Side-chain preferences of a nanobody directed at rye ribosomal protein eS7

A strand valine, approached by all three binding loops of a nanobody, is the most distinctive residue of this site on small ribosomal subunit protein eS7 from Secale cereale. Around it lie strands bearing both acidic and basic groups, and a helix that mixes charged and nonpolar surface.

Target sequence: MYTARKKIQKDKGLEPSEFEDTVAQAFFDLENGNQELKSDVKDLYINAAFQMDVAGNRKAVVIHVPYRLRKNFRKIHVRLVRELEKKFSGKDVVIVATRRIVRPPKKGSAVVRPRTRTLTAVHDGLLEDVVYPAEIVGKRVRYRLDGSKIIKIFLDPMERNNTEYKLDTFTAVYRRLCGKDVVYEYPVAETA

Starting nanobody (VHH) sequence: QVQLVETGGGLVQPGGSLRLSCTASGFIFRIYAMNWVRQAPGKGLEWLSSIDFDGEEKTYADSVKGRFTISRDNAKNTLYLQMNSLQPDDTAVYFCARSSASTPRGGMNYWGQGTQVTVSS

Predicted complex (target, then binder):
């Protein structure tokens, strides 16, 4: 007999929140009640989830998944998010893979930090997850007079129809996760 | 729910000025380009001006260049159109419209209800 708790794994000593239990229950329901997704979600689980405000009355559900499962979640992303957004009516669902940041080694240390564990690499990977299924094809940074920066992200127009209505959510979620202000543009296709 | 509400229209004499406002809600205003469009009686839609997400790039139709000034206040979620040297041909319903992304190149995907501007003696 399976319970919804098999769909969420927390770090040692942590209990799922009530909201996280709700998200885990949604995955459990998809596994047992959606024949087209059943086999794809059978071995999937999440690490965490939270809800946040985006703009006005709009909210987002942010789901952290194990990095080792990232490709599996991507294979079914559009179908999975569609079904989850039905269960969380009026909310955008964003799935990001869990990453760990390793601090820079102390000066003079022989320890080598993997490049995939730097702050910059983690933030770049999180942005790629946030905007998925769109692909990032370019980036431009501009500094404001107060020293803050604006990051303009160029998204592949091939996924415009699936992502254009979520740009608010992408900006809000990335700011929540990484503290960075971003805006988006779909570049005009090069002349055919 | 995306909402755009235009205000500031009214009756004005030729040569007069008006300032239109468009208050935005339901979306993150500061990441989208914005536009002003008008429709004169019996005519189609006429694009007037566009402004990018942070106000650095502004463009104008030839018919209003030099007379109209677009601006925005991202802290107040408000788009403005300063209209000077108004003539009877400027009589129209004026609409605020949101672009689909940070520049106006992607077209307009949300519109306000419009505000009436009438220029007559």
């Amino acid at each position: 007999m399976y319970t919804a708790r098999k769909k969420i794994q927390k770090d040692k000593g942590l209990e799922p929140s009530e909201f996280e239990d709700t998200v885990a229950q949604a995955f459990f329901d998809l596994e047992n009640g959606n024949q087209e997704l059943k086999s794809d979600v059978k071995d999937l689980y999440i690490n965490a989830a939270f809800q946040m405000d985006v703009a006005g009355n709009r909210k987002a559900v942010v789901i952290h998944v194990p990095y080792r499962l990232r490709k599996n979640f991507r294979k079914i992303h559009v179908r999975l998010v569609r079904e989850l957004e039905k269960k969380f009516s009026g909310k955008d669902v964003v799935i990001v893979a869990t990453r760990r940041i390793v601090r820079p080694p102390k000066k003079g240390s022989a320890v080598v930090r993997p490049r995939t564990r730097t702050l910059t690499a983690v933030h770049d990977g999180l942005l790629e997850d946030v905007v998925y299924p769109a692909e990032i094809v370019g980036k431009r940074v501009r500094y404001r007079l107060d020293g803050s920066k604006i990051i303009k992200i160029f998204l592949d127009p091939m996924e415009r129809n699936n992502t254009e209505y979520k740009l608010d959510t992408f900006t809000a979620v990335y700011r929540r996760l990484c503290g960075k202000d971003v805006v988006y543009e779909y570049p005009v296709a090069e002349t055919a | 729910q995306v909402q755009l509400v235009e205000t500031g229209g009214g009756l004005v004499q030729p040569g007069g000025s008006l300032r239109l406002s468009c208050t935005a809600s339901g979306f993150i205003f500061r990441i989208y380009a914005m536009n002003w469009v008008r429709q004169a009686p019996g005519k189609g839609l006429e694009w007037l001006s566009s402004i990018d997400f942070d106000g650095e790039e502004k463009t104008y139709a030839d018919s209003v260049k030099g007379r109209f000034t677009i601006s925005r206040d991202n802290a107040k979620n408000t788009l403005y159109l300063q209209m000077n040297s108004l003539q009877p041909d400027d009589t129209a319903v004026y609409f605020c419209a949101r672009s689909s992304a940070s520049t106006p190149r992607g077209g307009m995907n949300y519109w306000g209800q419009g505000t009436q501007v009438t220029v007559s003696s």

Residues are numbered sequentially along each chain, not by an antibody scheme, which makes the valine target V183. Each variant in this ranked series is made from, and compared with, the best design so far, called the reference. All structures and binding effects described here come from computation, and none from measurement.

(1) I28L alters a CDR1 isoleucine that rests against D168 and T171 on the target helix. The predicted affinity conferred by I28L trails that of the reference by a wide margin. The variant cannot be placed reliably on the target, so its contacts are unknown. Since leucine matches isoleucine in size and hydrophobicity, the shape of the side chain probably matters here. I28 is retained.

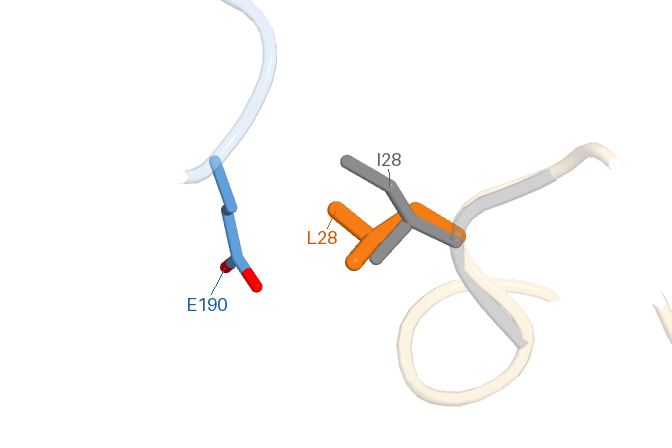
I28L near target E190, with the old binder laid onto the new pose, the old side chain in gray, the new one in orange and the target residue in blue. Only one of the repeated predictions is pictured each time, with dashes for its possible hydrogen bonds; the description keeps to bonds found in a majority of the models.

(2) R105G removes a CDR3 side chain that forms a salt bridge with target E185 and lies against target V188. The variant's affinity is estimated to be far lower than that of the reference, which stands. No dependable pose emerges. Glycine gives up both charge and reach while loosening the backbone, and any of these could be responsible.

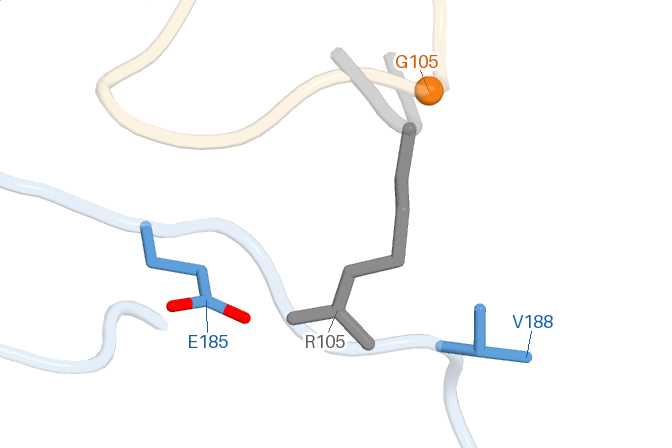
R105G, with target E185 and V188.

(3) I28V shortens the CDR1 residue that meets target D168 and T171. The bottom line on I28V is much poorer predicted binding, and isoleucine stays. The model settles on no clear arrangement of the complex. Valine keeps the branch next to the backbone but lacks one carbon, which suggests that isoleucine's length matters along with its branching.

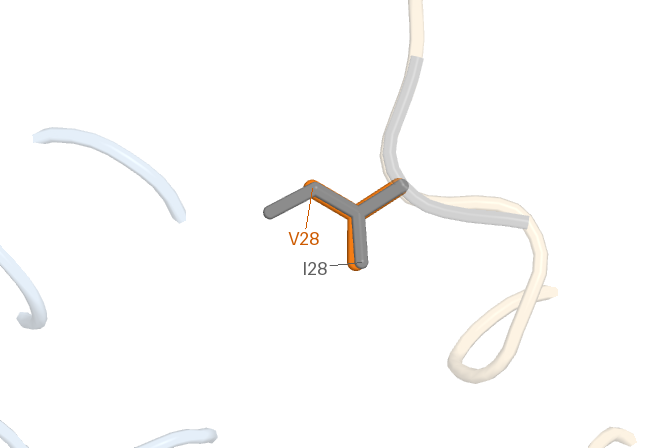
I28V, with the old binder laid onto the new pose.

(4) S102L replaces a CDR3 serine that touches target V183 and hydrogen-bonds to the backbone of target Y184 through both its own backbone and its hydroxyl. The mutation seems to diminish computed affinity severely and is set aside. The resulting pose is too uncertain to interpret. Leucine cannot supply the hydroxyl bond, and its bulk may keep the two backbones from pairing.

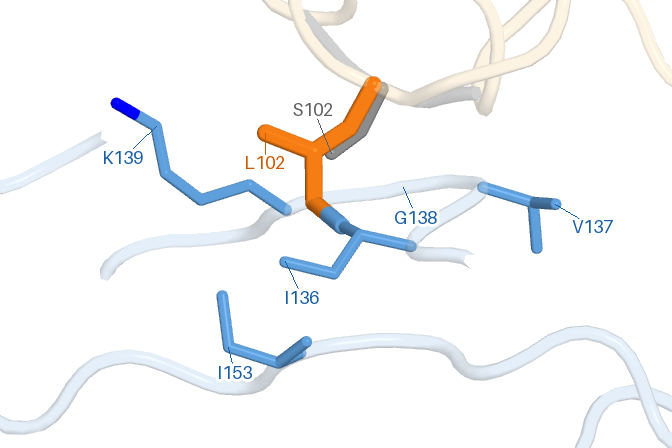
S102L, with the old binder laid onto the new pose and target I136, V137, G138, K139 and I153 drawn.

(5) T103S takes a methyl group from a CDR3 threonine that leans on target E185. The modelled affinity conferred by T103S exceeds that of the reference. Serine keeps the contact and adds a hydrogen bond to E185, while binder I31 loses touch with target L167. The less hindered hydroxyl may turn more readily toward the carboxylate. This variant becomes the reference.

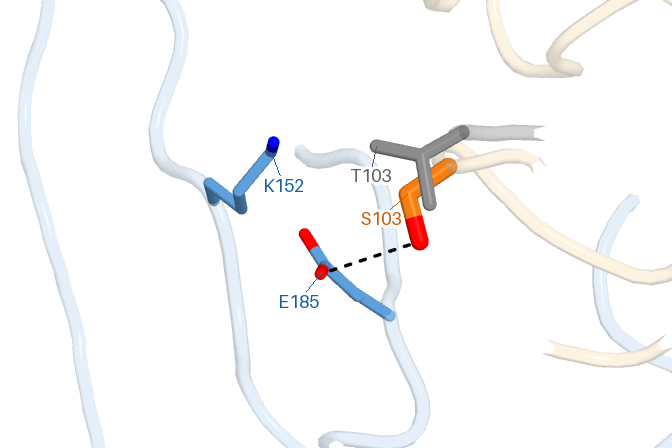
T103S, with target K152 and E185.

(6) R105G is now made alongside S103, a setting in which the arginine touches target V188 but has no salt bridge. The variant's affinity is estimated to be far below that of the reference, so R105 remains. Again there is no trustworthy pose. Loss of the E185 salt bridge cannot explain both results, leaving loop flexibility or the loss of a long, positive side chain as likelier causes.

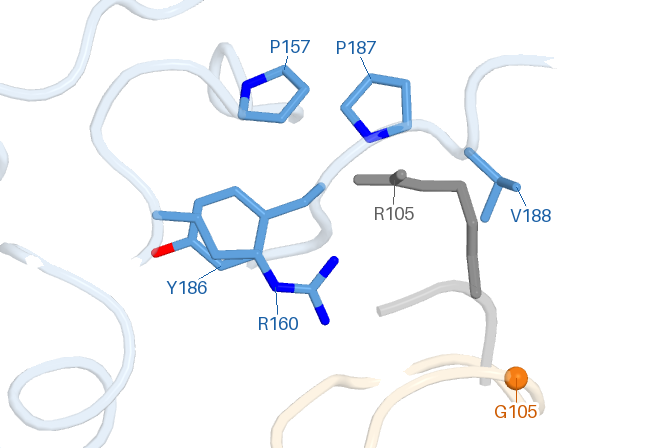
R105G, with target P157, R160, Y186, P187 and V188.

(7) A101I enlarges a CDR3 alanine that only grazes target L167, Y184, E185 and Y186. On balance, predicted binding is essentially unaffected. Isoleucine fits against Y184, E185 and Y186. Elsewhere, binder I31 regains target L167, binder D52 and E56 gain salt bridges to target R142, and binder S103 loses its packing on E185. There appears to be room here, but the added contacts bring no evident benefit, and alanine is kept.

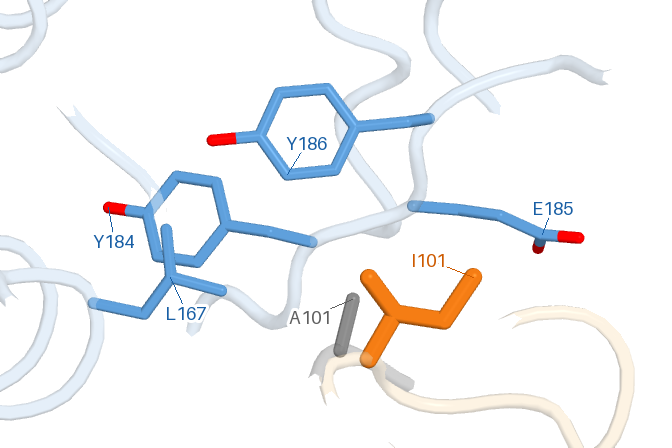
A101I, with target L167, Y184, E185 and Y186.

(8) D54Y puts an aromatic ring in place of a CDR2 aspartate that forms a salt bridge with target R142. The mutation seems to diminish predicted affinity sharply and is not carried forward. No well-defined complex is obtained. A compact acid probably suits the arginine better than a large, neutral ring does.

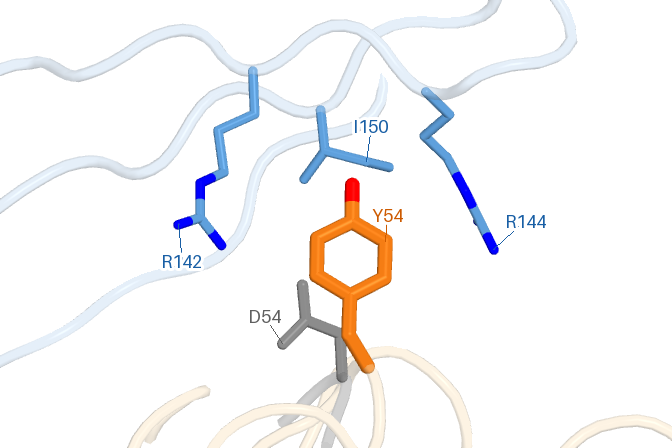
D54Y, with target R142, R144 and I150.

(9) R30F exchanges a CDR1 arginine, salt-bridged to target D181, for phenylalanine. The computed affinity conferred by R30F exceeds that of the reference. The ring lies against target I150, D181 and V183. Binder I31 also reaches target L167, while at target R142 binder D52 gains a salt bridge and D54 gains packing. Covering the nonpolar strand surface is apparently worth more than the former charge pair. F30 joins S103 in the reference.

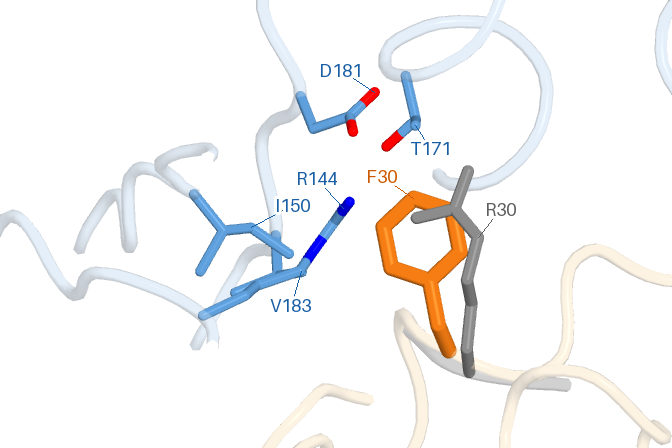
R30F, with target R144, I150, T171, D181 and V183.

(10) S100R lengthens a CDR3 serine that touches and hydrogen-bonds to target E164. The variant's affinity is estimated to be higher than that of the reference. Arginine maintains the contact and forms a salt bridge with E164. This pairing presumably outweighs any repulsion from target R160, which lies close to the new positive charge. The reference now carries R100 as well.

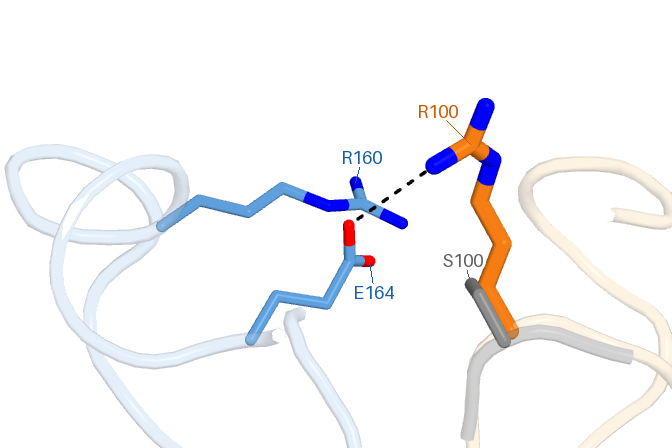
S100R, with target R160 and E164.

(11) F53D substitutes an acid for a CDR2 phenylalanine that sits against target R142, I150 and V183. The net result is far poorer predicted binding, and F53 is retained. The binder's position can no longer be assigned with confidence. Although aspartate might pair with the arginine, it would probably leave I150 and V183 uncovered and bring a charge beside nonpolar groups.

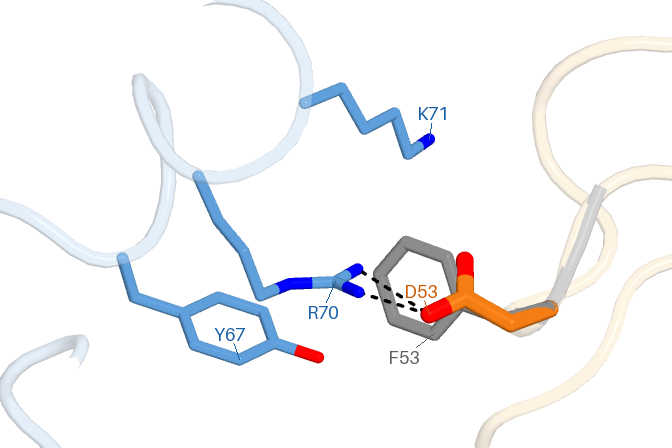
F53D, with the old binder laid onto the new pose and target Y67, R70 and K71 drawn.

(12) R105K swaps one basic residue for another in CDR3, where the arginine now only brushes target E185 and V188. The mutation seems to leave modelled affinity intact. Lysine rests on V188, while binder F53 and D54 lose their packing against target R142. Taken with the glycine variants, this suggests that either long, positive side chain will serve. The reference keeps R105.

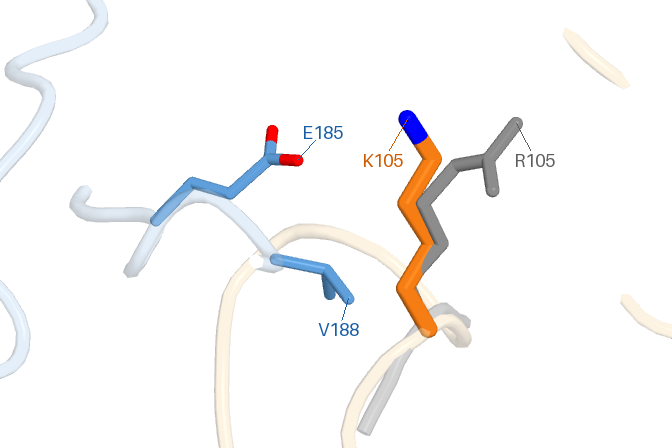
R105K, with target E185 and V188.

(13) F27R places a charge at a CDR1 phenylalanine that has only marginal contact with target A55 and D168. The expected affinity conferred by F27R falls far short of that of the reference, and F27 stays. No reliable pose is found, and the old contacts do not explain so large an effect. The ring may instead support the fold of CDR1, as it often does in antibody domains.

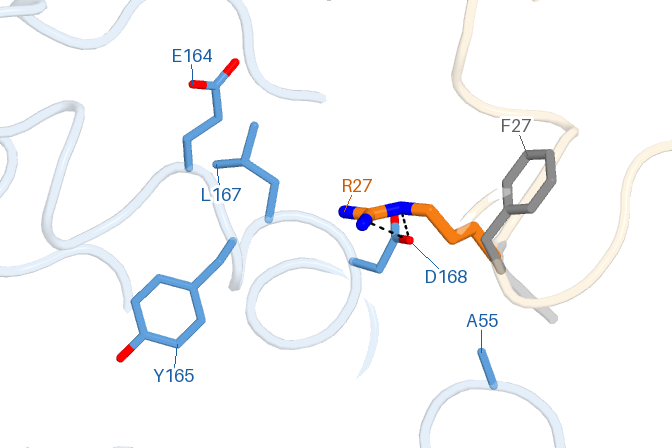
F27R, with target A55, E164, Y165, L167 and D168.

(14) A101G strips the methyl group from the CDR3 alanine, which lightly touches target L167, Y184 and E185. The variant's affinity is estimated to be lower than that of the reference. Glycine grazes only Y184, and binder E56, R100 and S103 lose packing on target R142, E164 and E185, respectively. Given that isoleucine is tolerated, the likely cost is a more flexible loop. Alanine remains.

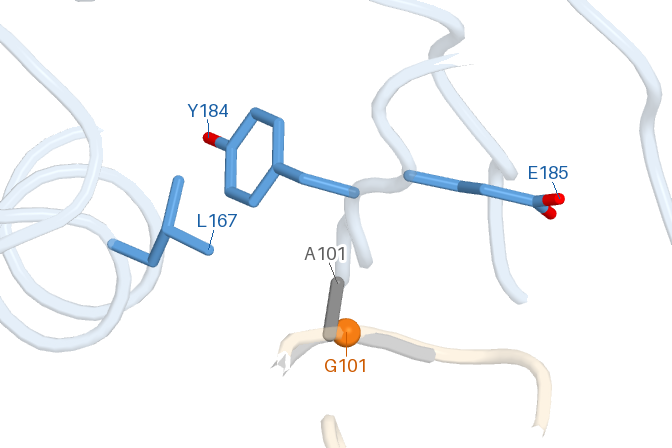
A101G, with target L167, Y184 and E185.

(15) I28N introduces an amide at the CDR1 isoleucine, which contacts target D168 and T171 and now also makes a backbone hydrogen bond to D168. The bottom line is much poorer computed binding, so the reference stands. Asparagine adds hydrogen bonds to the side chain and backbone of D168 but loses T171. Binder F30 releases target D181, and binder D52 and F53 release target R142, although binder E56 gains a salt bridge there and R105 meets target V188. Extra polar bonds apparently cannot replace isoleucine's nonpolar fit against the helix.

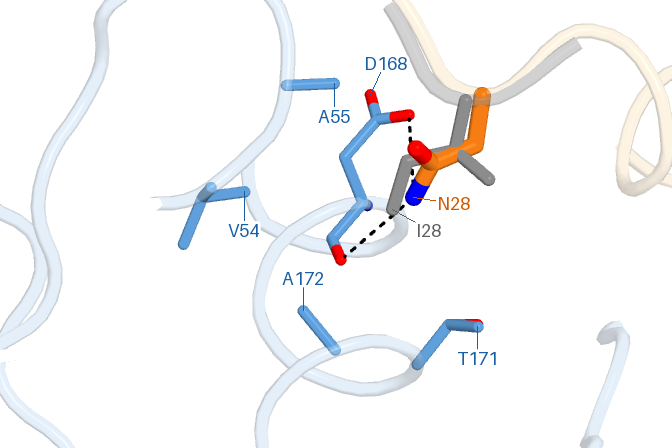
I28N, with target V54, A55, D168, T171 and A172.

(16) F53W widens the CDR2 ring that contacts target R142, I150 and V183. The mutation seems to diminish predicted affinity and is not kept. Tryptophan holds I150 and V183 but loses R142, which also loses its salt bridge with binder D52 and its packing with binder D54. New links form from binder E56 to R142 and from binder Q1 to target N57. The larger ring may disturb the arrangement around the arginine.

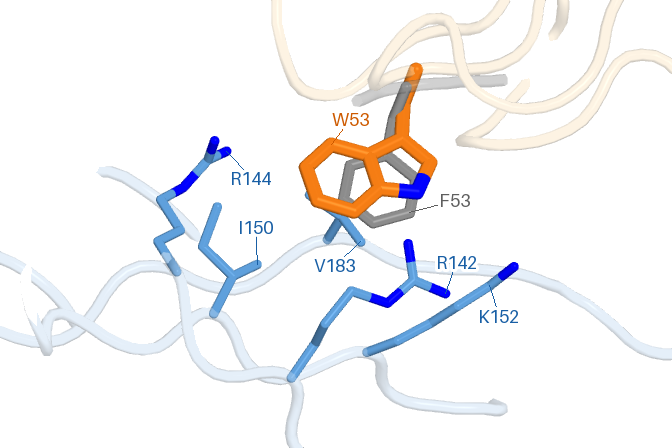
F53W, with target R142, R144, I150, K152 and V183.

(17) F30E puts an acid in place of the CDR1 ring that covers target I150, D181 and V183. The modelled affinity conferred by F30E lags far behind that of the reference, which retains F30. The geometry of the complex is left unresolved. Glutamate would suit the nonpolar patch poorly and could repel D181, with which the original arginine can at least pair.

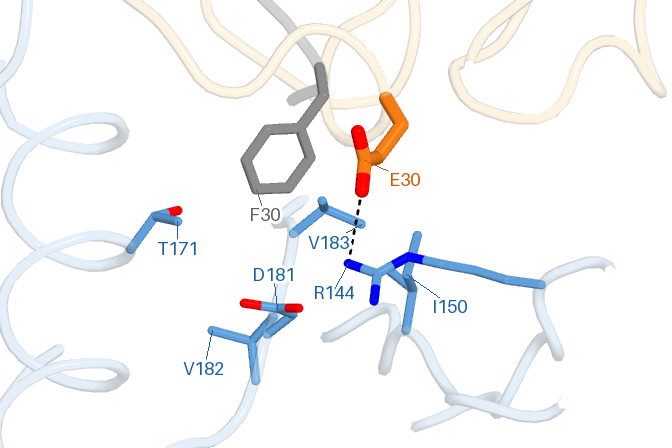
F30E, with target R144, I150, T171, D181, V182 and V183.

(18) Y32R replaces a CDR1 tyrosine that lies against target D168 and hydrogen-bonds to it. The variant's affinity is estimated to be lower than that of the reference. Arginine forms a salt bridge with D168 but does not reproduce the packing. Binder Q1 and A101 gain contacts with target N57 and E185, respectively, while binder D54 and E56 lose packing on target R142, as S103 does on E185. The ring with its hydroxyl probably fits better than a flexible charge, and Y32 is kept.

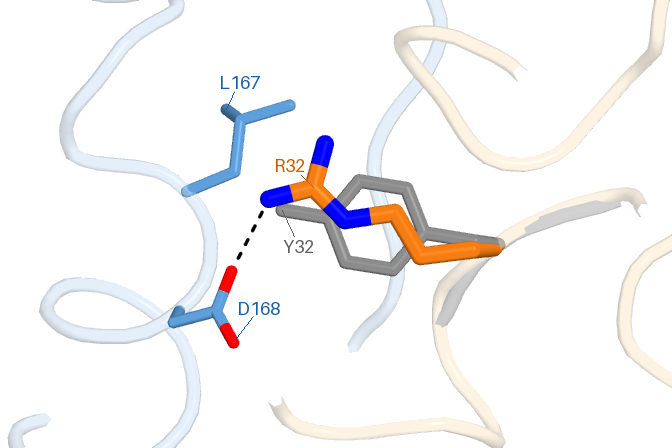
Y32R, with target L167 and D168.

(19) R100Y changes the CDR3 arginine that contacts and forms a salt bridge with target E164, near target R160. The overall result is far poorer predicted binding, and R100 stays. No convincing pose is available. Tyrosine gives up the charge pair, but because neutral serine does support a defined complex, the bulk of the rigid ring may also contribute.

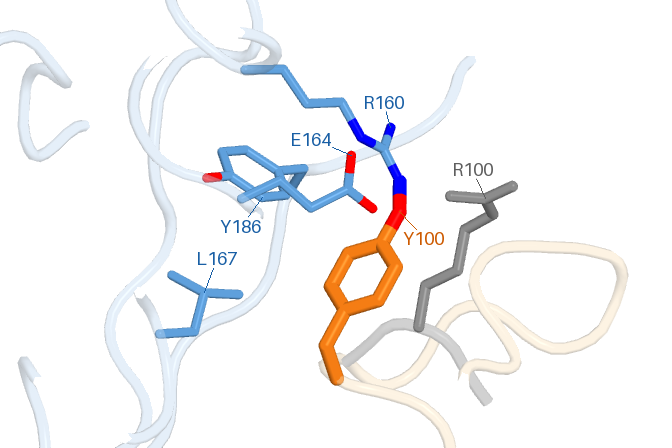
R100Y, with target R160, E164, L167 and Y186.

The best design of the series combines R30F, S100R and T103S. It is predicted to bind far better than the starting nanobody, and its interface is modelled with confidence.

Final sequence: QVQLVETGGGLVQPGGSLRLSCTASGFIFFIYAMNWVRQAPGKGLEWLSSIDFDGEEKTYADSVKGRFTISRDNAKNTLYLQMNSLQPDDTAVYFCARSRASSPRGGMNYWGQGTQVTVSS

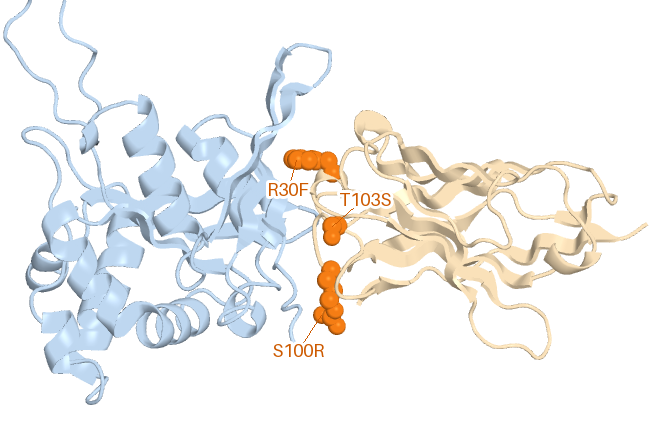
The whole final complex, with the target in pale blue, the binder in pale orange and the side chains that differ from the start as orange spheres.

The predictions favor a binder with a closely fitted nonpolar center. Phenylalanines at binder positions 30 and 53 cover target I150 and V183, while binder I31 spans V183 and the helix. Against target D168 and T171, position 28 favors isoleucine over even its close relatives, and position 32 favors a tyrosine that both touches and hydrogen-bonds to D168.

Around this center, the predictions favor complementary polar groups. Binder D52 and D54 pair with target R142, and binder R100 pairs with target E164. Small hydroxyl residues suit the strand, where binder S102 bonds to the backbone of target Y184 and binder S103 to target E185. Binder positions with little direct contact also have preferences: phenylalanine at 27, alanine or isoleucine at 101, and arginine or lysine at 105.

The changes predicted to weaken binding are glycine at binder positions 101 or 105, charge at 30, an acid or a larger ring at 53, arginine at 27 or 32, a reshaped or polar side chain at 28, and bulky neutral residues at 54, 100 or 102. On this surface, an added hydrogen bond or salt bridge appears most useful when the residue also keeps the packing it already provides.